Nanobody design against Hsp15

The target was the ribosome-associated heat shock protein Hsp15 from Sphingomonadales: MKAKTASRAAKTPEPGSEVIRIDKLLWFLRFVRNRTMAKRLSVKGHVRLNGRRVERAHTSVRAGDILTIPQGREVHVVRISKLPDRRGPPAAANSCFERLEPGRLN

The starting binder was a nanobody (VHH): QVQLVESGGGLVQPGGSLRLSCAASGFTSNEIFLTWVRQAPGKGPEWIATIFLDGYTLYADSTKGRFTISRDNAKNTLYLQMTSLKPEDTALYYCARLDYDEETREPSQYRGPGTQVTVSS

Co-folded model of the target and the binder:
């Protein structure tokens, strides 16, 4: 018998297995001006992930997830299409999500 | 079979009140939000109000203070209480729902056929 199954056991990562902390994500995608505001927003329980309240700044987010982000008199509902690795310019941030706000459905 | 069905529309005089209902059935995915939208003849859709599972609500400026969104989770029903109605509130009112399916990781959008509200003398 060959013992080659151990080398083949290195699995391709599952799609969507990469995660980012929600506080980093909010800052990288420019929903907040700085990391302090991102942390405050993440712990107040007003941001939602897939319909559930977010109460911890280190909550994991992955591609495909839906965020509900209240900001002042507006709410953003966005689906994350890819995870950013830095706070880039607005165009790069906008390429990472699609908007699903109530007034934009259909 | 998922379904949203509105009711409670009708003819009402200016200054009057009306309560709309939206009965939901058949949904098994995570709810992101429920919302009311209206569409007047010859106009695009206008967002009115949104409610989340925990009762958090958001209102458009045009109807804030006159309209109240609420829900009864035991009855799977969404409500819109309208007061101080004006002729410009005349429109087809419909509810809409955004879901997230954990298995497919896809959002799904739903809307009902709507209920007509006519505010006229």
């Amino acid at each position: 018998m060959k013992a080659k199954t151990a080398s083949r056991a290195a699995k391709t990562p599952e799609p969507g297995s990469e995660v980012i902390r929600i506080d980093k994500l909010l800052w990288f995608l420019r929903f907040v001006r700085n990391r302090t505001m991102a942390k405050r927003l993440s712990v107040k329980g007003h941001v939602r992930l897939n319909g559930r309240r977010v109460e911890r700044a280190h909550t994991s987010v992955r591609a495909g997830d839906i965020l509900t982000i209240p900001q002042g008199r507006e709410v953003h509902v966005v689906r994350i299409s890819k995870l950013p690795d830095r706070r880039g310019p607005p165009a790069a941030a906008n390429s990472c999500f699609e908007r699903l706000e109530p007034g934009r459905l259909n | 079979q998922v379904q949203l069905v509105e009711s409670g529309g009708g003819l009402v005089q200016p200054g009057g009140s009306l309560r709309l209902s939206c009965a939901a059935s058949g949904f098994t995915s995570n709810e992101i939000f429920l919302t009311w939208v209206r569409q007047a003849p010859g106009k695009g859709p206008e967002w009115i109000a949104t409610i989340f599972l925990d009762g958090y609500t958001l209102y458009a400026d045009s109807t804030k203070g006159r309209f109240t969104i609420s829900r009864d989770n035991a009855k799977n029903t969404l409500y819109l209480q309208m007061t101080s109605l004006k002729p410009e509130d005349t429109a087809l009112y419909y509810c809409a729902r955004l879901d997230y399916d954990e298995e497919t990781r896809e959002p799904s959008q739903y809307r009902g056929p709507g209920t007509q509200v006519t505010v006229s003398s």

The site covered target strand residues I66, T68, V75, V77 and R79, together with nearby loops. In the starting design, CDR1 and CDR3 shared target N50 and I66, CDR2 lay against target R48, T68 and V75, and framework W47 met target P102 and G103. CDR3 also formed salt bridges with target D65 and R79.

All structures and binding outcomes described here were computed predictions, not measurements. Residues are numbered sequentially along each chain rather than by an antibody scheme, and belong to the binder unless marked as the target's. Each candidate was compared with its parent, the best design up to that point.

Candidate 1. R105D was predicted to weaken binding greatly. In CDR3, R105 had formed a salt bridge with target D65, hydrogen-bonded to target A63 and R79, and rested against target R62 despite their like charge. The candidate had no reliable pose, but aspartate plausibly lacked the reach for that network and repelled target D65.

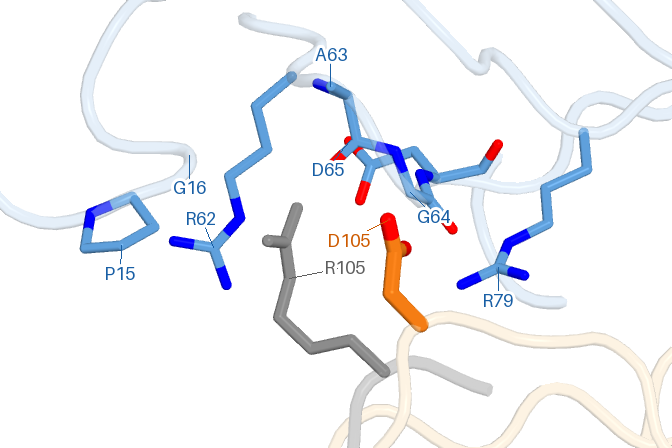
R105D laid onto the parent's pose near target R62, A63, D65 and R79, with the old side chain gray, the new one orange and target residues blue. Here and below, any dashes link polar atoms that lie close in one sampled model; the description keeps to bonds found in a majority of the models.

Candidate 2. R105W gave a large predicted loss. The binder could not be placed with confidence, so the new contacts were unknown. Tryptophan offered plenty of surface but no charge to pair with target D65, suggesting that bulk could not replace arginine's polar interactions.

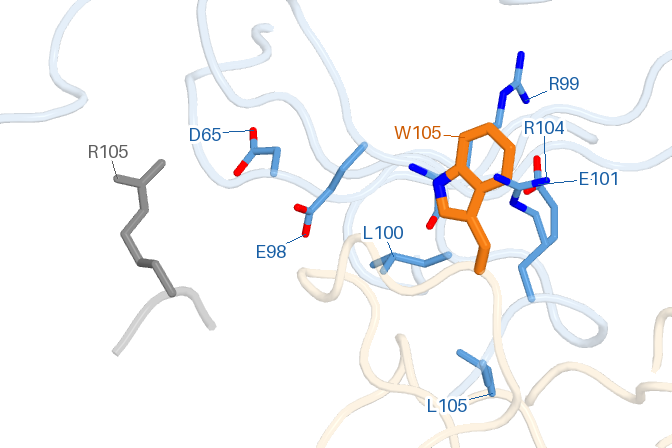
R105W overlaid on the parent's pose, with target D65, E98, R99 and L100.

Candidate 3. With L98I, computed binding stayed about level. This CDR3 side chain kept its contact with target L100 and also reached target P102. The pose shifted, bringing Y94 against target G103 but breaking the salt bridge from R105 to target D65, among other changes. Gains and losses apparently cancelled, and the parent was kept.

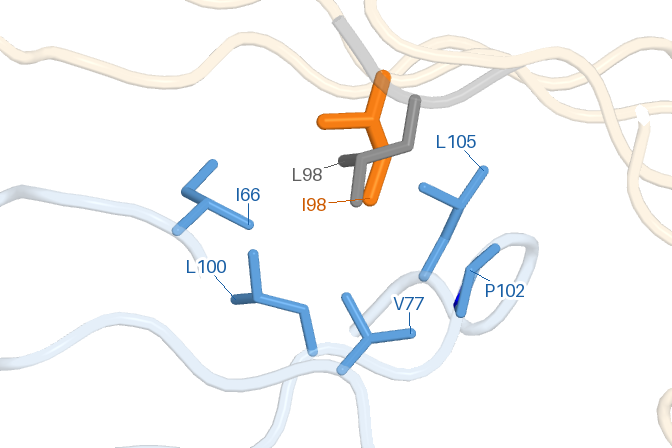
L98I beside target L100, P102 and L105.

Candidate 4. F33E + D54F sent computed binding sharply down. F33 in CDR1 had lain against target V77, P102 and L105, while D54 in CDR2 had formed a salt bridge with target R48. No dependable pose emerged. Putting a charge on a nonpolar patch and removing an ion pair were both possible causes, and their effects could not be separated.

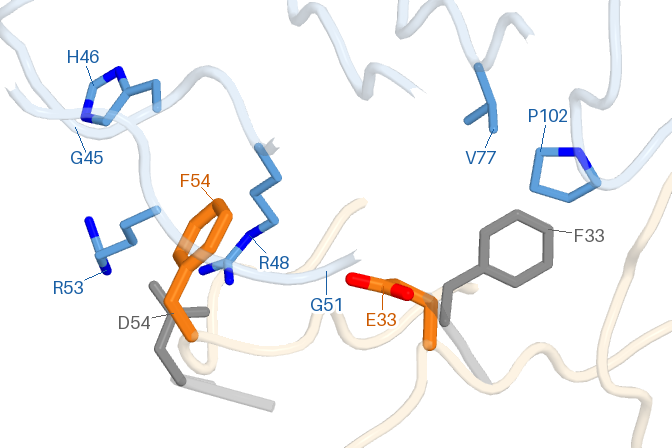
F33E + D54F placed on the parent's pose, with target H46, R48, V77 and P102.

Candidate 5. F52Y + L53K was predicted to weaken binding. In CDR2, Y52 kept the contact with target T68 and added target R48, while neither leucine nor lysine at 53 touched the target steadily. T50 lost target P102, though other contacts appeared. The contacts did not clearly explain the result or single out either swap.

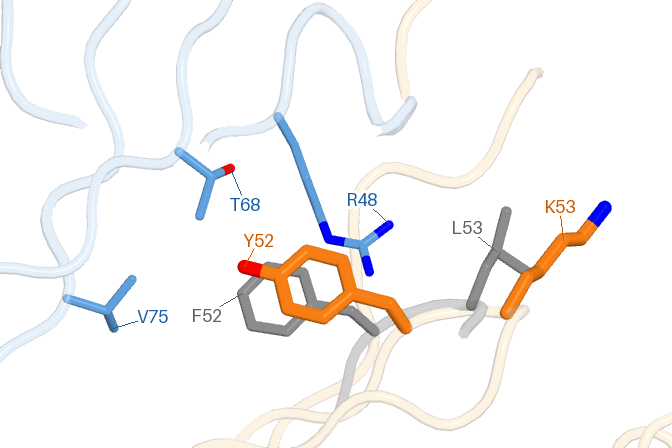
F52Y + L53K with target R48, T68 and V75.

Candidate 6. I32Y produced a large predicted loss. I32 in CDR1 had nestled against target N50 and I66, which Y100 also contacted. A second ring may have been hard to fit there, although the candidate's pose was too uncertain to show it.

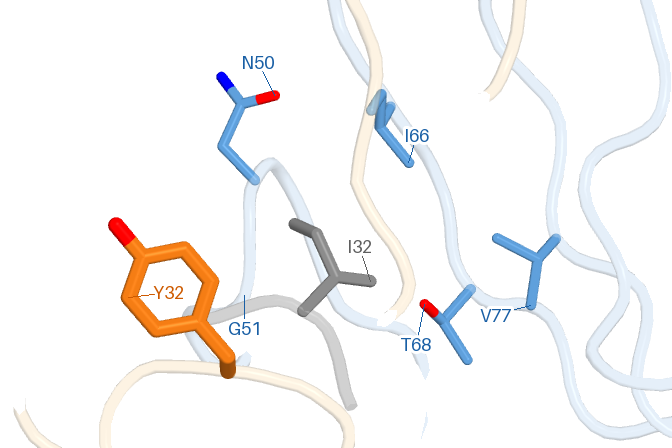
I32Y superimposed on the parent's pose near target N50, I66 and T68.

Candidate 7. Y100F was predicted to strengthen binding. The CDR3 ring lay against target N50 and I66 both before and after, so the contacts alone gave no reason. One inference was that a wholly nonpolar side chain suited target I66, since partly burying a hydroxyl costs energy unless it finds a partner. This candidate became the parent.

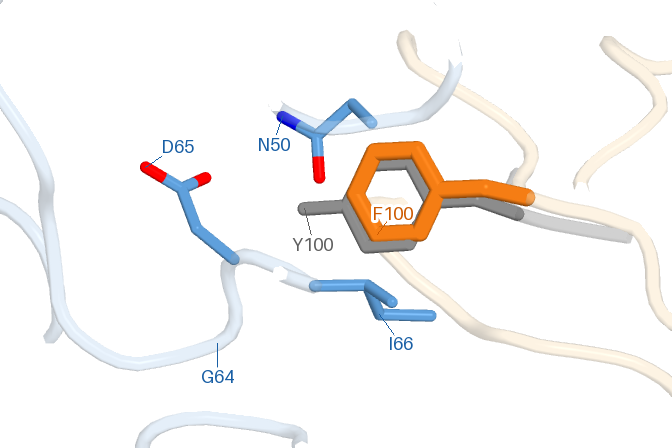
Y100F next to target N50 and I66.

Candidate 8. Computed binding fell steeply with F33V. In the parent, the phenyl ring had spanned target V77 and P102. Valine preserved the nonpolar character but was probably too short to cover that surface, and no trustworthy pose was found.

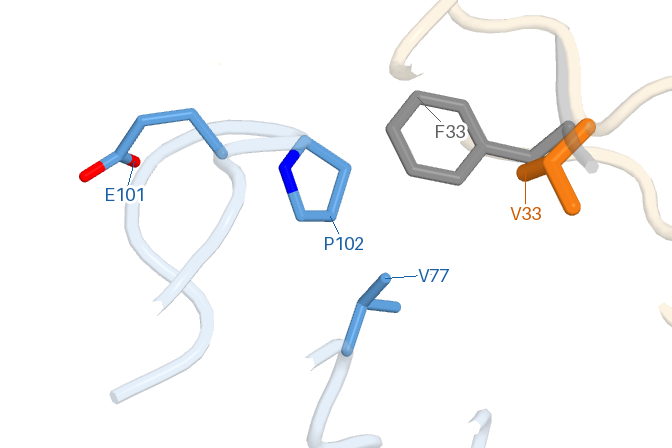
F33V laid onto the parent's pose beside target V77 and P102.

Candidate 9. Y56F brought a predicted gain. Both rings at this CDR2 position rested on target P70 and V75, a nonpolar surface that plausibly favored losing the hydroxyl. Elsewhere, L53 replaced D54 in packing against target R48, and K64 was no longer near the like charge of target R73, which may also have helped. The swap was carried forward with Y100F.

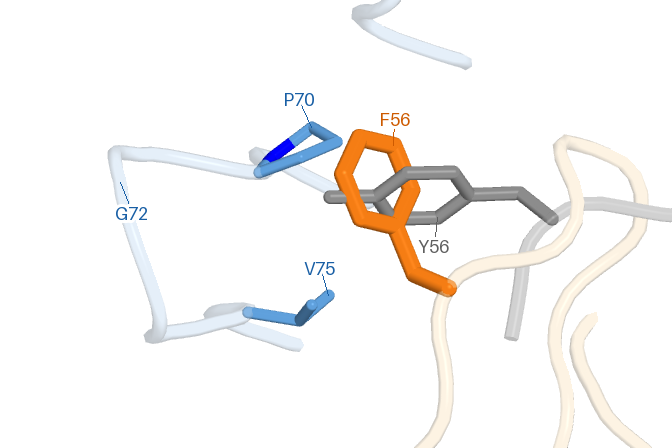
Y56F with target P70, G72 and V75.

Candidate 10. N30D was predicted to weaken binding substantially. N30 in CDR1 had hydrogen-bonded to the backbone of target N50, whereas D30 made no lasting contact. The pose shifted, and F52 left target V75 and V77. Aspartate has nearly the shape of asparagine but cannot donate a side-chain hydrogen bond, which may have loosened this edge of the interface.

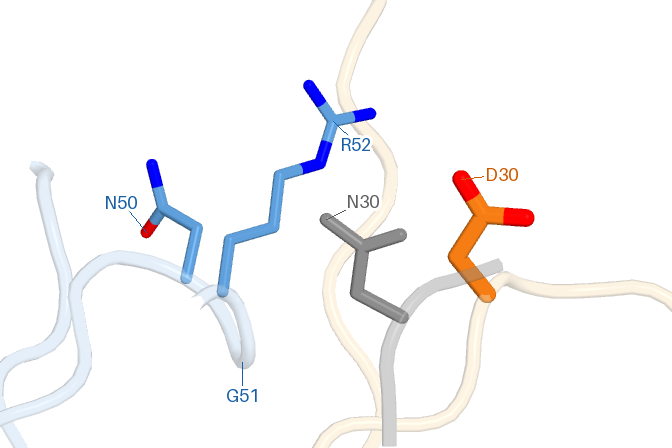
N30D near target N50, G51 and R52.

Candidate 11. F100T led to a large predicted loss. Where phenylalanine had covered target N50 and I66, threonine only grazed the latter. The binder moved, and N30 lost its hydrogen bond to target N50. A side chain that was both small and polar seemed a poor match for this patch.

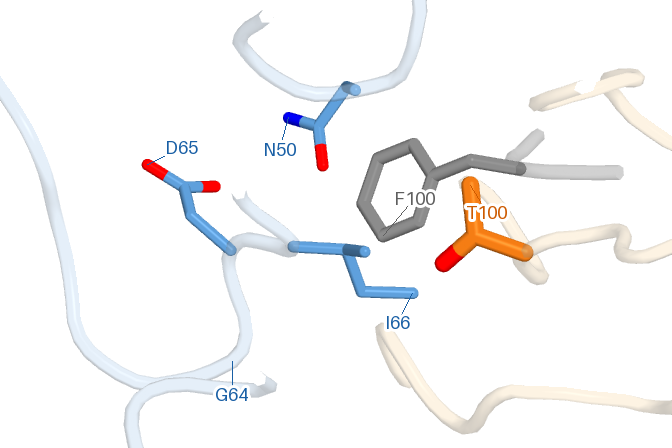
F100T alongside target N50, G64 and I66.

Candidate 12. With R105Y, computed binding went far down. Tyrosine lay along target R62 through D65 and hydrogen-bonded to target D65, and the backbone bond to target R79 survived. However, the salt bridge and the hydrogen bond to target A63 were gone, and the pose shifted. As with aspartate and tryptophan, the result pointed to a need for arginine's charge and reach.

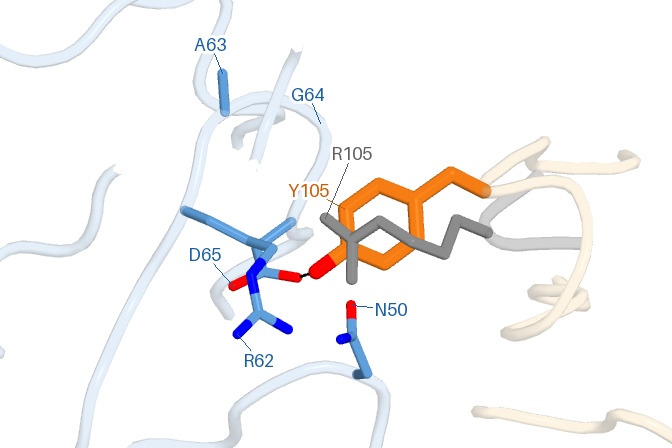
R105Y among target R62, A63, G64 and D65.

Candidate 13. D54Q + L58M raised computed binding. In the parent, D54 and L58 had only brushed the target. Q54 settled against target H46 and R48 and hydrogen-bonded to the backbone of target H46, while M58 reached target V75. Both longer side chains appeared to close gaps under CDR2, so neither could take sole credit. The pair joined Y56F and Y100F in the new parent.

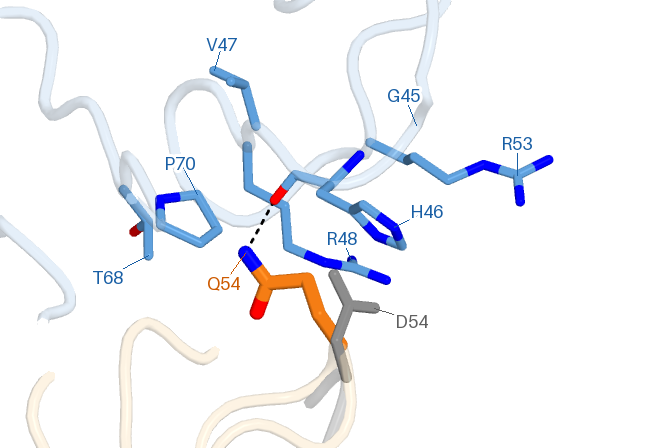
D54Q with target H46, V47 and R48.

Candidate 14. Q109K left computed binding essentially unchanged. Both side chains at this CDR3 position leaned on target L105, and the hydrogen bond moved from the backbone of target N106 to that of target L105. Either long hydrogen-bond donor seemed acceptable to the end of the target chain. The parent retained Q109.

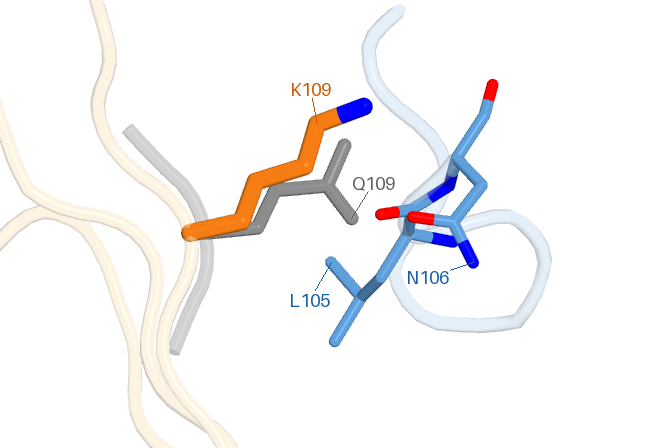
Q109K beside target L105 and N106.

Candidate 15. F100V made no clear difference to predicted binding. Valine kept the contacts with target N50 and I66, while I32 traded target N50 for target V77. Threonine, of nearly the same shape, had fared much worse in an earlier parent, which suggested that nonpolar character mattered more here than a ring. F100 stayed in the parent.

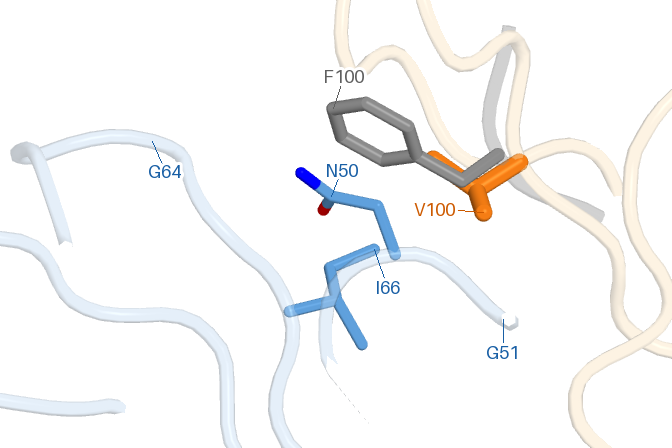
F100V near target N50, G51 and I66.

Candidate 16. Q54D + Q109D was predicted to weaken binding greatly. Aspartate at 54 lost the hydrogen bond to target H46 and only skimmed target H46 and R48. D109 kept glutamine's contacts with target L105 and N106. The visible damage was at 54, but a new negative charge near the target's C-terminus could also have contributed.

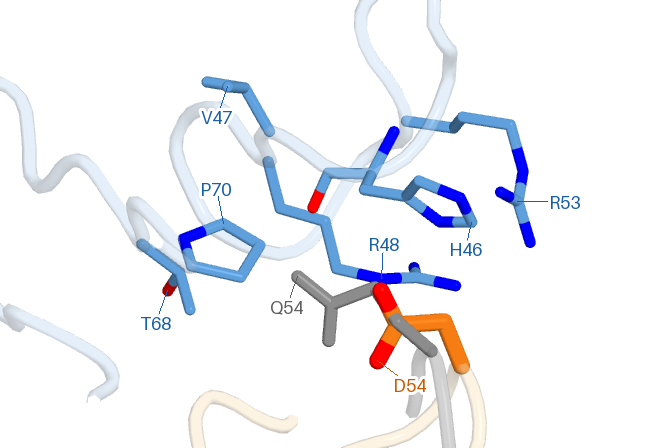
Q54D with target H46, R48 and R53.

Candidate 17. F52Y + E102L gave a large predicted loss. F52 had sat on target T68, V75 and V77, and E102 in CDR3 had formed a salt bridge with target R52. The new pose was unreliable. Adding a hydroxyl over a mostly nonpolar surface, removing the ion pair, or both might have been responsible.

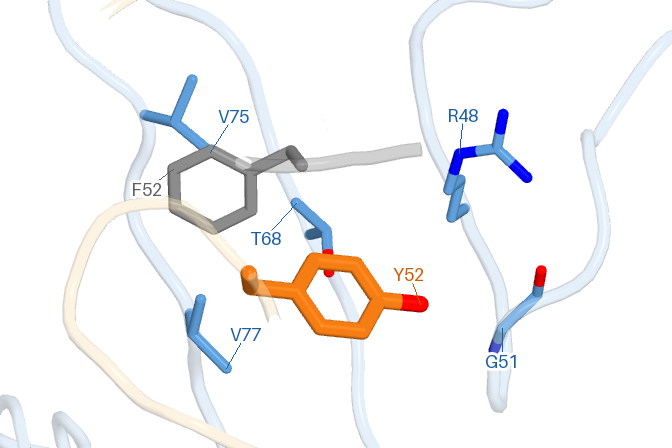
F52Y with target R48, T68, V75 and V77.

Candidate 18. Computed binding dropped sharply with I32V. Valine removed just one carbon from the side chain that had met target N50 and I66, yet the binder could no longer be placed reliably. Together with I32Y, this suggested a close fit that tolerated neither a bigger nor a smaller residue.

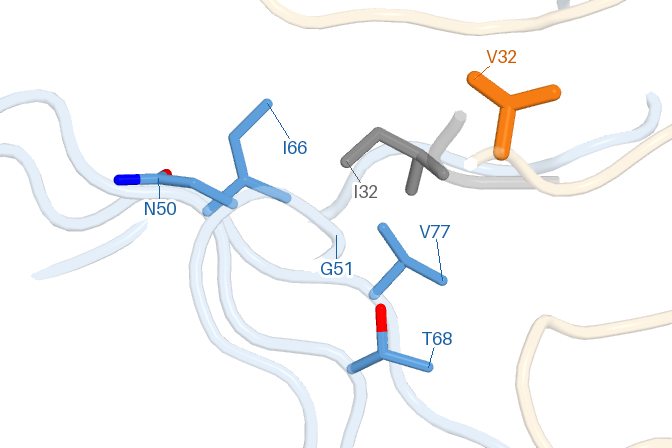
I32V overlaid on the parent's pose near target N50, I66 and V77.

Candidate 19. N30K + Q54Y lowered computed binding. K30 lay against target G51 and R52, and Y54 against target R48, but the hydrogen bonds to the backbones of target N50 and H46 disappeared. F56 also lost touch with target H46 and P70. The new packing apparently did not repay these losses, though each swap's share was unknown. Neither was kept.

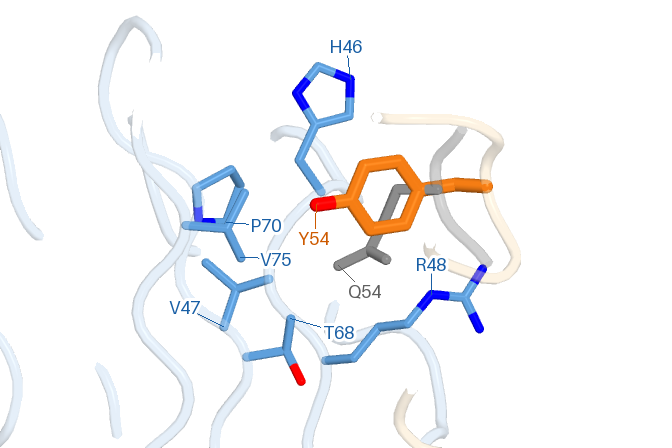
Q54Y near target H46, R48 and P70.

The best design overall was candidate 13, which carried D54Q + Y56F + L58M + Y100F. Its interface was modelled with confidence, and its predicted binding was far stronger than that of the starting design.

Its sequence was: QVQLVESGGGLVQPGGSLRLSCAASGFTSNEIFLTWVRQAPGKGPEWIATIFLQGFTMYADSTKGRFTISRDNAKNTLYLQMTSLKPEDTALYYCARLDFDEETREPSQYRGPGTQVTVSS

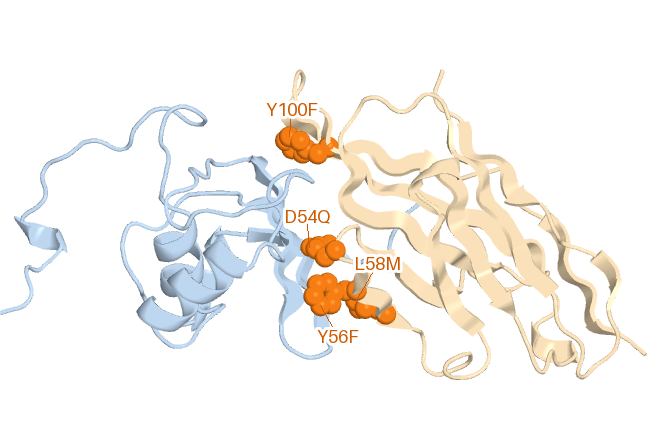
The whole final complex, with the target pale blue, the binder pale orange and the side chains that differ from the start as orange spheres.

Overall, the predictions favored well-fitted nonpolar side chains over the target's strands. These were isoleucine at 32 against target N50 and I66, phenylalanine at 33 across target V77 and P102, and phenylalanine at 56 on target P70 and V75. Position 100 accepted phenylalanine or valine. F52 covered target T68, V75 and V77, although it was only ever changed alongside another residue.

Around that core, the predictions favored polar side chains with specific partners: arginine at 105 for target D65 and the backbone of target A63, and asparagine at 30 for the backbone of target N50. Glutamine at 54, bonded to target H46, and methionine at 58, on target V75, were favored as a pair. E102 and E106 formed salt bridges with target R52 and R79, but neither was tested alone. There was some freedom at 98, for leucine or isoleucine, and at 109, for glutamine or lysine.

The changes to avoid, by these predictions, were replacing R105, resizing I32, shrinking F33, putting aspartate at 30 and placing a hydroxyl at 56 or 100. Added packing was not a dependable substitute for a lost hydrogen bond or salt bridge.